# Tuning a minibinder against a bacterial methylase

The binder covers a surface of a bacterial methylase made up of a helix rich in aromatic and charged residues, neighbouring loops, and the start of the enzyme's chain. It is a 68-residue minibinder with three helices.

Target sequence: MKNFSQACENNKKPILEILKIVLKGPGEVLEIGSGSGQHVLYFGEHLPHLNWQPTELPAGISALRDNLSAAPLENILMPRVLDVCQYPWPISSVASIFTANTLHIMAWPDVRHFFKGVGRVLNPNGLLCIYGPFRYSGNYTSESNAYFDRWLKERNPASGIRNFEDVNFLAQEQGLELLHDYSMPANNQLIIWELRHSLMKNLPAC

Starting binder: MKVNFKVLRKFLDKNDVPLEDFLSFVEEADIEIFDEDVSEKTERKQQRKLQKKYDRVQRRRRRRRRRR

Every structure and outcome here comes from computer prediction, with nothing measured in a laboratory. Each step applies replacements to the incumbent, the best design so far, and is judged against it. Target residues are labelled as such, and all others belong to the binder.

## Step 1: Asp13 to Asn, Leu19 to Pro

Q: Asp13, in helix 1, forms a salt bridge with target Arg155. Leu19, in helix 2, lies against target Trp151, Leu152 and Arg155. What do asparagine and proline do here?

A: The pair is expected to enhance affinity and joins the incumbent. Asn13 hydrogen-bonds to target Trp151, while Pro19 contacts target Ile105, Phe148, Leu152 and Arg155. Proline often suits the start of a helix and may seat this one well, but neither replacement can be credited alone.

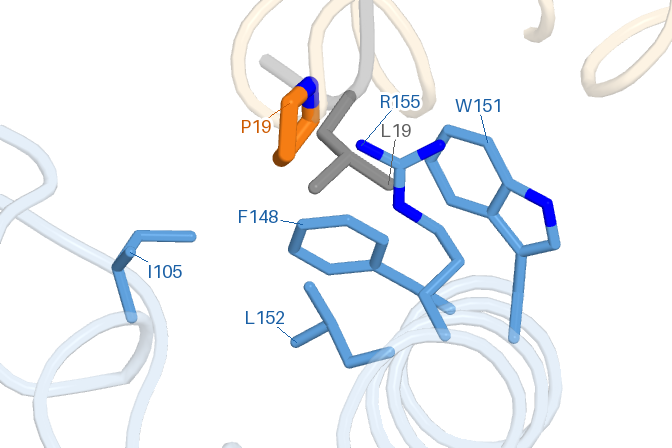
Leu19 to Pro, with the old side chain gray, the new one orange, and target Ile105, Phe148, Trp151, Leu152 and Arg155 blue. Only one of the repeated predictions is pictured each time, with dashes for its possible hydrogen bonds; the text follows the consensus of the predictions, so the two can differ.

## Step 2: Leu12 to Glu, Arg65 to Lys

Q: Leu12, in helix 1, rests on target Trp151, and Arg65, in helix 3, on target Met1. How do glutamate and lysine fare?

A: They are expected to hurt badly, so the incumbent stays. Neither holds a steady target contact, and the binder sits differently. Putting a charge where leucine covers an aromatic ring is a plausible cause.

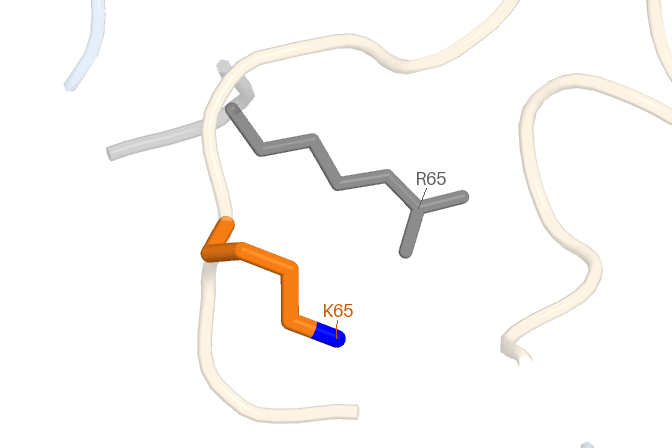
Arg65 to Lys, with the old binder laid onto the new pose and no target residue near enough to draw.

## Step 3: Arg61 to Trp

Q: Arg61, in helix 3, touches target Phe4 and hydrogen-bonds to its backbone. What follows from a large aromatic ring here?

A: Expected affinity hardly moves, and arginine stays. Trp61 lies against target Gln6 while Arg65 picks up target Phe4, which may offset the loss.

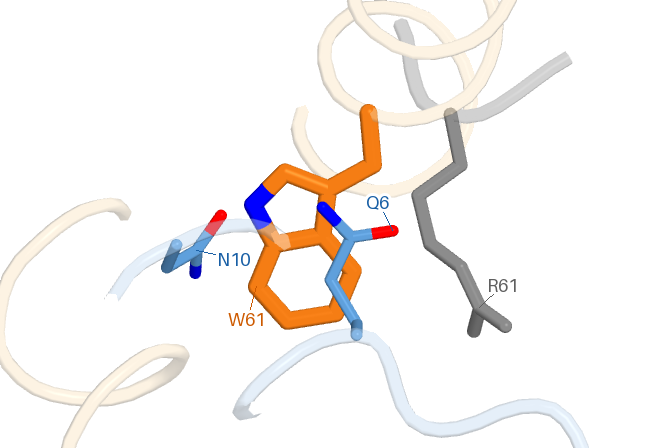
Arg61 to Trp near target Gln6 and Asn10, with the old binder laid onto the new pose.

## Step 4: Arg64 to Ala

Q: Arg64, in helix 3, also touches target Phe4. Does trimming it to alanine matter?

A: No real change is expected, and the incumbent stands. Alanine still reaches target Phe4, suggesting that the long, charged side chain adds little.

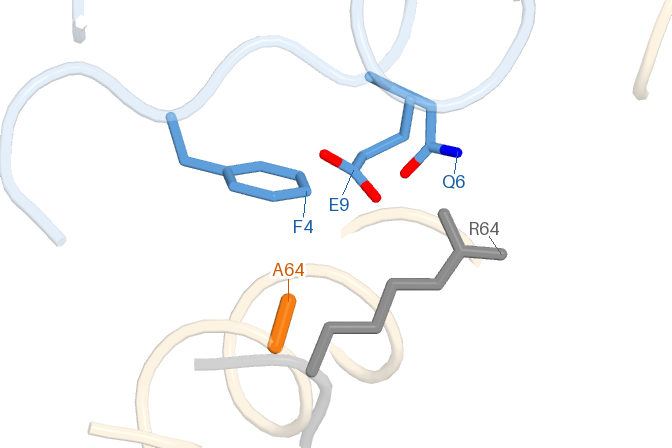
Arg64 to Ala beside target Phe4, Gln6 and Glu9.

## Step 5: Arg9 to Met, Glu20 to Thr

Q: Arg9, in helix 1, lies along target Trp151 and forms a salt bridge with target Glu154. Glu20, in helix 2, touches target Ala7 and Asn101. What if both become uncharged?

A: This is expected to reduce affinity and is dropped. Met9 keeps the packing without the salt bridge, and Thr20 retains only target Asn101. The missing charge pair may be responsible, though the two effects are not separated.

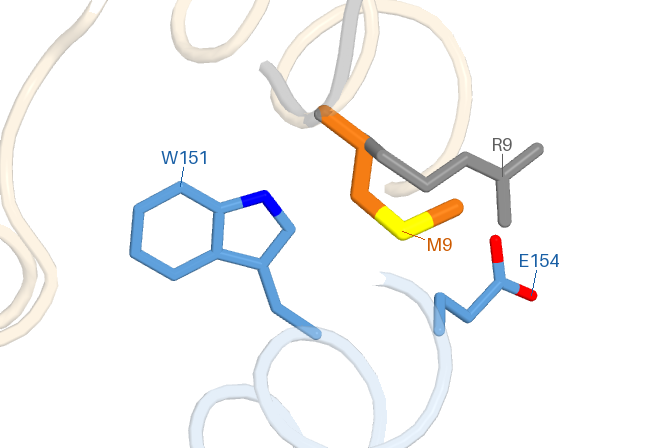
Arg9 to Met beside target Trp151 and Glu154.

## Step 6: Phe5 to Met, Phe22 to Met

Q: Phe5, in helix 1, meets target Tyr147, Arg150 and Trp151. Phe22, in helix 2, meets target Tyr147, Phe148 and Trp151. How do two methionines compare?

A: A large reduction in affinity is expected, so both rings stay. Met5 only grazes the target and loses target Trp151, while Met22 loses target Tyr147. Flexible chains probably cover this aromatic patch less well than flat rings.

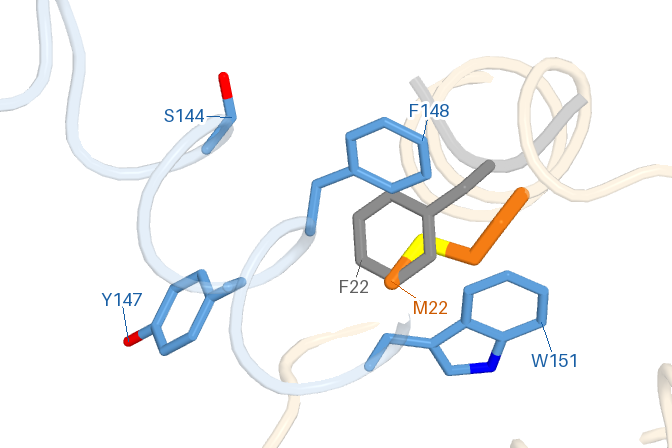
Phe22 to Met among target Ser144, Tyr147, Phe148 and Trp151.

## Step 7: Asn13 to Asp, Glu27 to Gln

Q: Asn13 hydrogen-bonds to target Trp151, and Glu27, in helix 2, rests on target Ala186 in a loop. What happens when the first gains a negative charge and the second loses one?

A: The combination is expected to hurt and is set aside. Asp13 keeps the hydrogen bond, but Gln27 only brushes target Ala186. A looser hold on that loop may contribute, as may the charge at position 13.

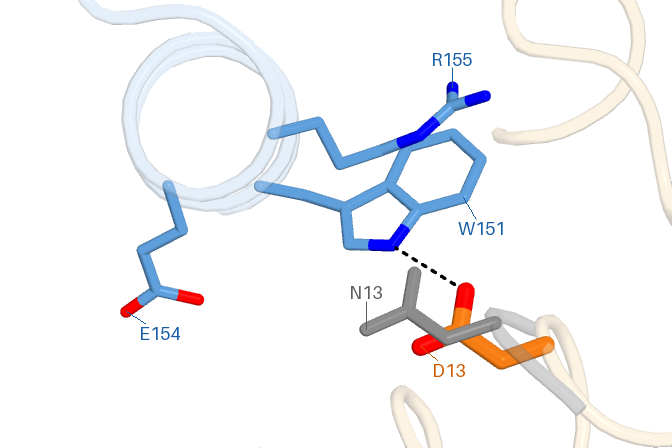
Asn13 to Asp beside target Trp151, Glu154 and Arg155.

## Step 8: Phe22 to Ala, Glu28 to Thr

Q: Phe22 contacts three target aromatics, while Glu28, in helix 2, skims target Gln6 and Asn10. What do smaller side chains bring?

A: They are expected to reduce affinity, leaving the incumbent in place. Ala22 keeps target Trp151 but loses target Tyr147 and Phe148, and Thr28 faintly touches target Asn10. Lost aromatic packing seems the likelier cause.

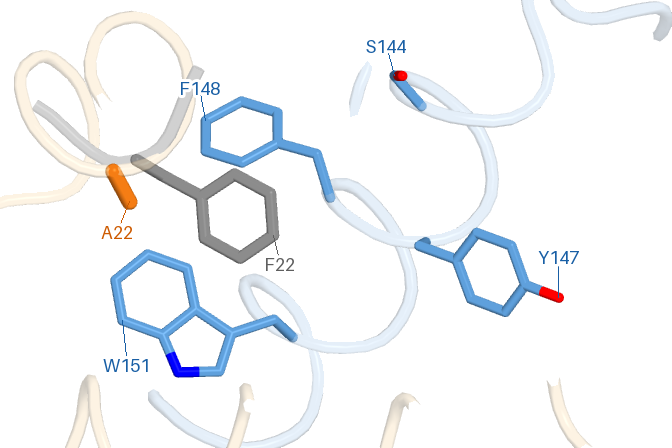
Phe22 to Ala among target Ser144, Tyr147, Phe148 and Trp151.

## Step 9: Phe22 to Leu

Q: Phe22 spans target Tyr147, Phe148 and Trp151. How does leucine, also bulky and hydrophobic, perform as the sole replacement?

A: It is expected to hurt severely and is discarded. Leu22 misses target Tyr147, as methionine and alanine do, and Phe5 and Asn13 lose their contacts with target Trp151. The ring seems necessary to span all three aromatics. The contacts do not clearly explain why the alanine design suffers less.

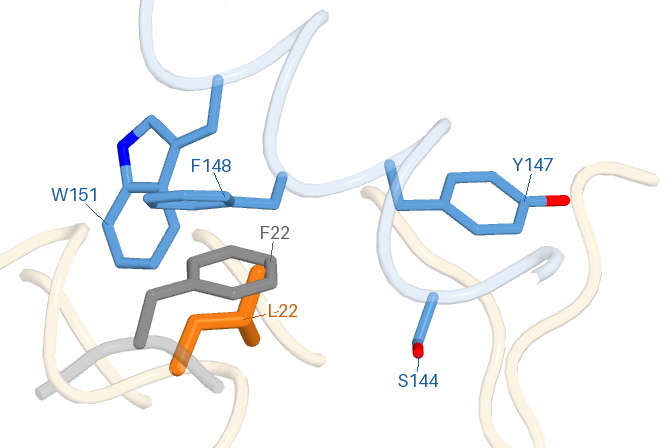
Phe22 to Leu among target Ser144, Tyr147, Phe148 and Trp151.

## Step 10: Arg64 to Glu, Arg65 to Lys

Q: Arg64 touches target Phe4, and Arg65 touches target Met1. What comes of reversing one charge and conserving the other?

A: The expected effect is neutral, so the incumbent remains. Glu64 has no lasting contact, while Lys65 moves onto target Phe4. Since Lys65 is tolerated here, Glu12 becomes the stronger suspect in step 2.

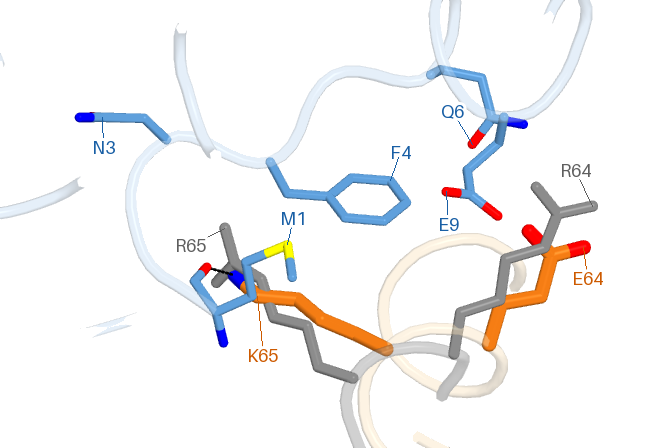
Arg64 to Glu and Arg65 to Lys near target Met1, Asn3, Phe4, Gln6 and Glu9.

## Step 11: Asp21 to Glu

Q: Asp21, in helix 2, hydrogen-bonds to target Ser5 and the backbone of target Gln6. What does a longer acid change?

A: Affinity is expected to stay level, and aspartate is retained. Glu21 keeps both bonds, adds one to the backbone of target Ala7, and leans on target Gln6. Ordering a more flexible side chain may cancel those gains.

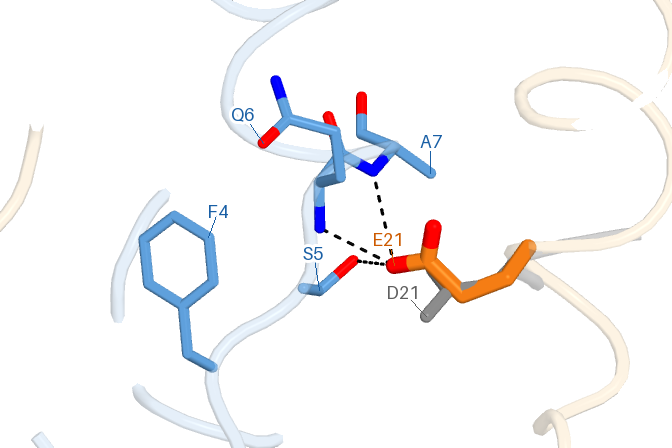
Asp21 to Glu beside target Phe4, Ser5, Gln6 and Ala7.

## Step 12: Phe5 to Glu

Q: Phe5 touches target Tyr147 and Trp151 as well as the positively charged target Arg150. How does an acid fare?

A: It is expected to reduce affinity sharply and is rejected. Glu5 forms a salt bridge with target Arg150 and keeps target Tyr147, but loses target Trp151. The charge pair apparently cannot repay the lost ring packing.

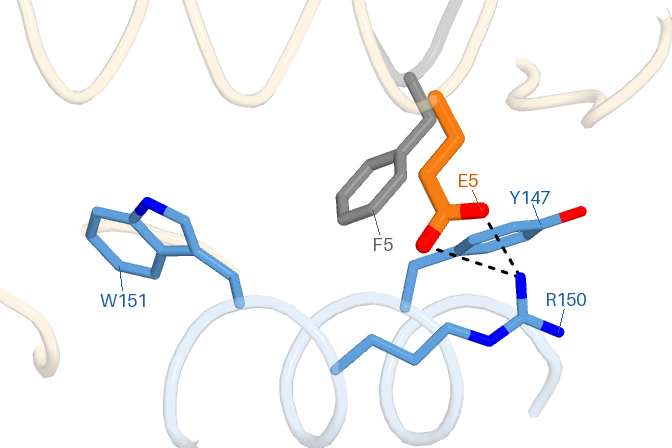
Phe5 to Glu beside target Tyr147, Arg150 and Trp151.

## Step 13: Arg65 to Asn

Q: Arg65 rests on target Met1. What does a short, neutral amide do there?

A: It is expected neither to help nor to hurt, and is not adopted. Asn65 only skims target Met1 and Phe4, so this contact between chain ends probably contributes little.

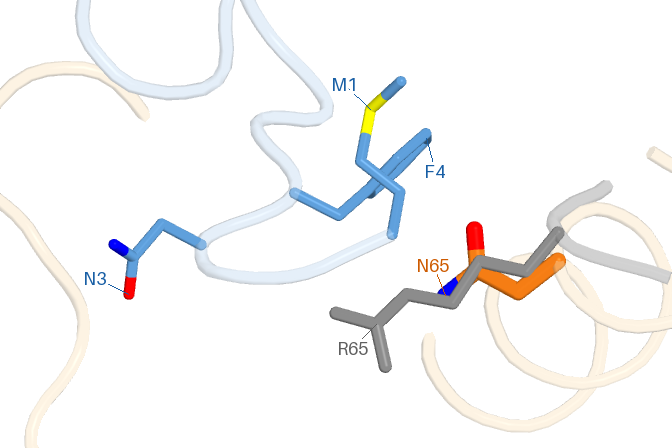
Arg65 to Asn near target Met1, Asn3 and Phe4.

## Step 14: Val17 to Glu, Pro19 to Ile

Q: Val17, in the loop before helix 2, grazes target Trp151 and Arg155. Pro19 meets target Ile105, Phe148, Leu152 and Arg155. How do glutamate and isoleucine compare?

A: Together they are expected to hurt greatly, and the incumbent holds. Glu17 makes no steady contact, Ile19 trades target Ile105 for target Trp151, and Asn13 loses its hydrogen bond. Either the new charge or the loss of proline's rigidity could unsettle this turn.

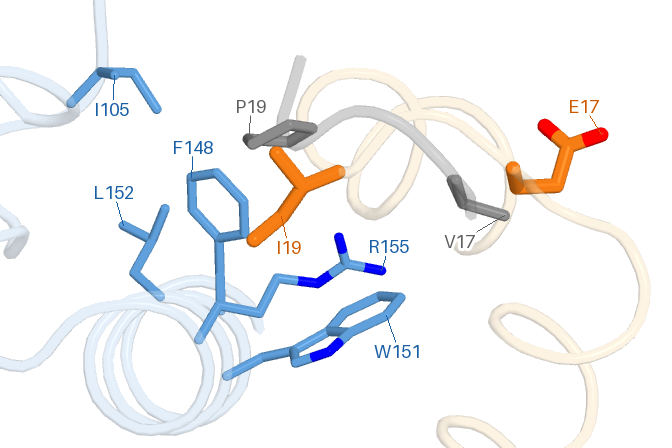
Pro19 to Ile and Val17 to Glu near target Ile105, Phe148, Trp151, Leu152 and Arg155.

## Step 15: Pro18 to Ile

Q: Pro18, in the same loop, lightly touches target Trp151. What is the effect of isoleucine?

A: Little difference is expected, so proline stays. Ile18 merely brushes target Ser5 and Trp151, which suggests a position at the rim of the interface.

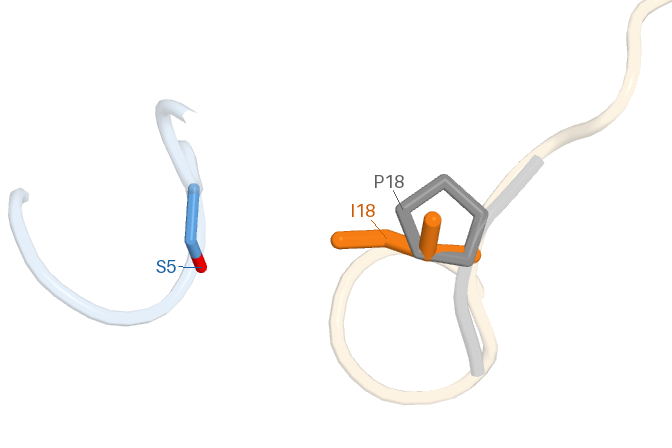
Pro18 to Ile near target Ser5.

## Step 16: Arg9 to Lys

Q: Arg9 lies against target Trp151 and Glu154, pairing with the latter's charge. Does the choice of basic side chain matter?

A: Lysine is expected to help and enters the incumbent. It keeps both contacts and the salt bridge. Elsewhere, Asp21 settles against target Ser5 and Pro19 loses target Leu152. The slimmer side chain may fit better, but the contacts do not explain the gain.

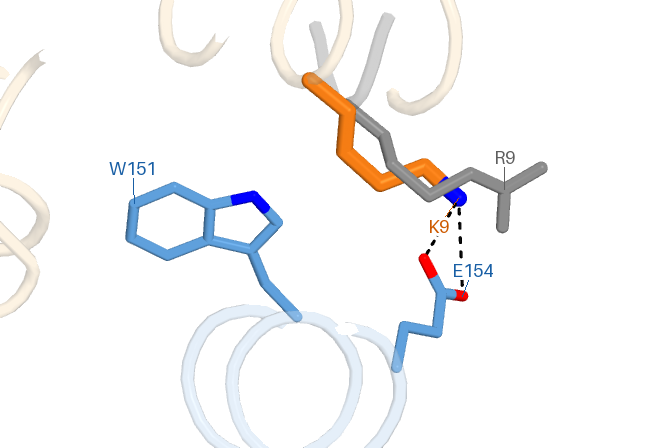
Arg9 to Lys beside target Trp151 and Glu154.

## Step 17: Phe5 to Leu

Q: Phe5 sits against target Tyr147, Arg150 and Trp151. What happens with a branched, aliphatic side chain?

A: Leucine is expected to reduce affinity greatly and is not kept. The binder can no longer be placed reliably, so no new contacts can be read. Taken with the methionine and glutamate designs, this suggests that the ring's shape matters beyond its hydrophobicity.

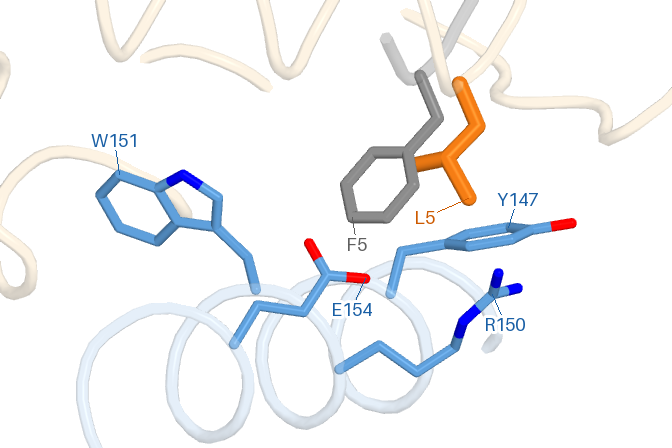
Phe5 to Leu near target Tyr147, Arg150, Trp151 and Glu154.

## Step 18: Gln47 to Met, Arg61 to Trp

Q: In helix 3, Gln47 has no steady target contact and Arg61 touches target Phe4. What do two hydrophobic replacements do?

A: The pair is expected to hurt and is dropped. Met47 makes no lasting contact, Trp61 shifts to target Gln6, and Glu20 and Asp21 lose target Asn101 and Ser5, respectively. Those losses may matter. Trp61 alone is neutral in step 3, but on an earlier incumbent, so the cause remains open.

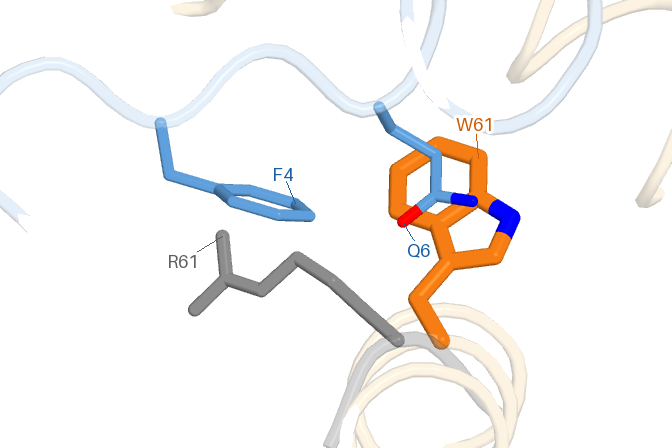
Arg61 to Trp near target Phe4 and Gln6.

## The resulting design: Arg9 to Lys, Asp13 to Asn, Leu19 to Pro

The best design overall comes from step 16. Its three replacements together are expected to enhance affinity over the start, and its interface is predicted with confidence.

Final binder: MKVNFKVLKKFLNKNDVPPEDFLSFVEEADIEIFDEDVSEKTERKQQRKLQKKYDRVQRRRRRRRRRR

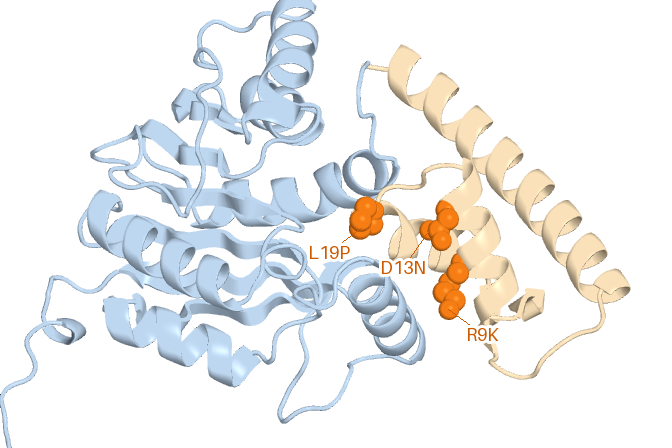
The whole final complex, with the target pale blue, the binder pale orange, and side chains that differ from the start as orange spheres.

## What this target wants

The predictions favor a binder that closely covers target Tyr147, Phe148 and Trp151. Phenylalanines at positions 5 and 22 carry this patch, probably supported by a hydrophobic Leu12. Around it, they favor Lys9 pairing with target Glu154, and the combination of Asn13, bonding to target Trp151, with a compact Pro19 against target Ile105 and Phe148. Glu20 and Glu27 seem worth keeping, though each is changed only alongside another residue.

Positions 18, 21, 64 and 65 appear tolerant, while the evidence at 61 is mixed. The predictions argue against removing either phenylalanine ring, even for another hydrophobic group or a new salt bridge. More tentatively, they argue against placing acids at positions 12 and 17, beside target Trp151.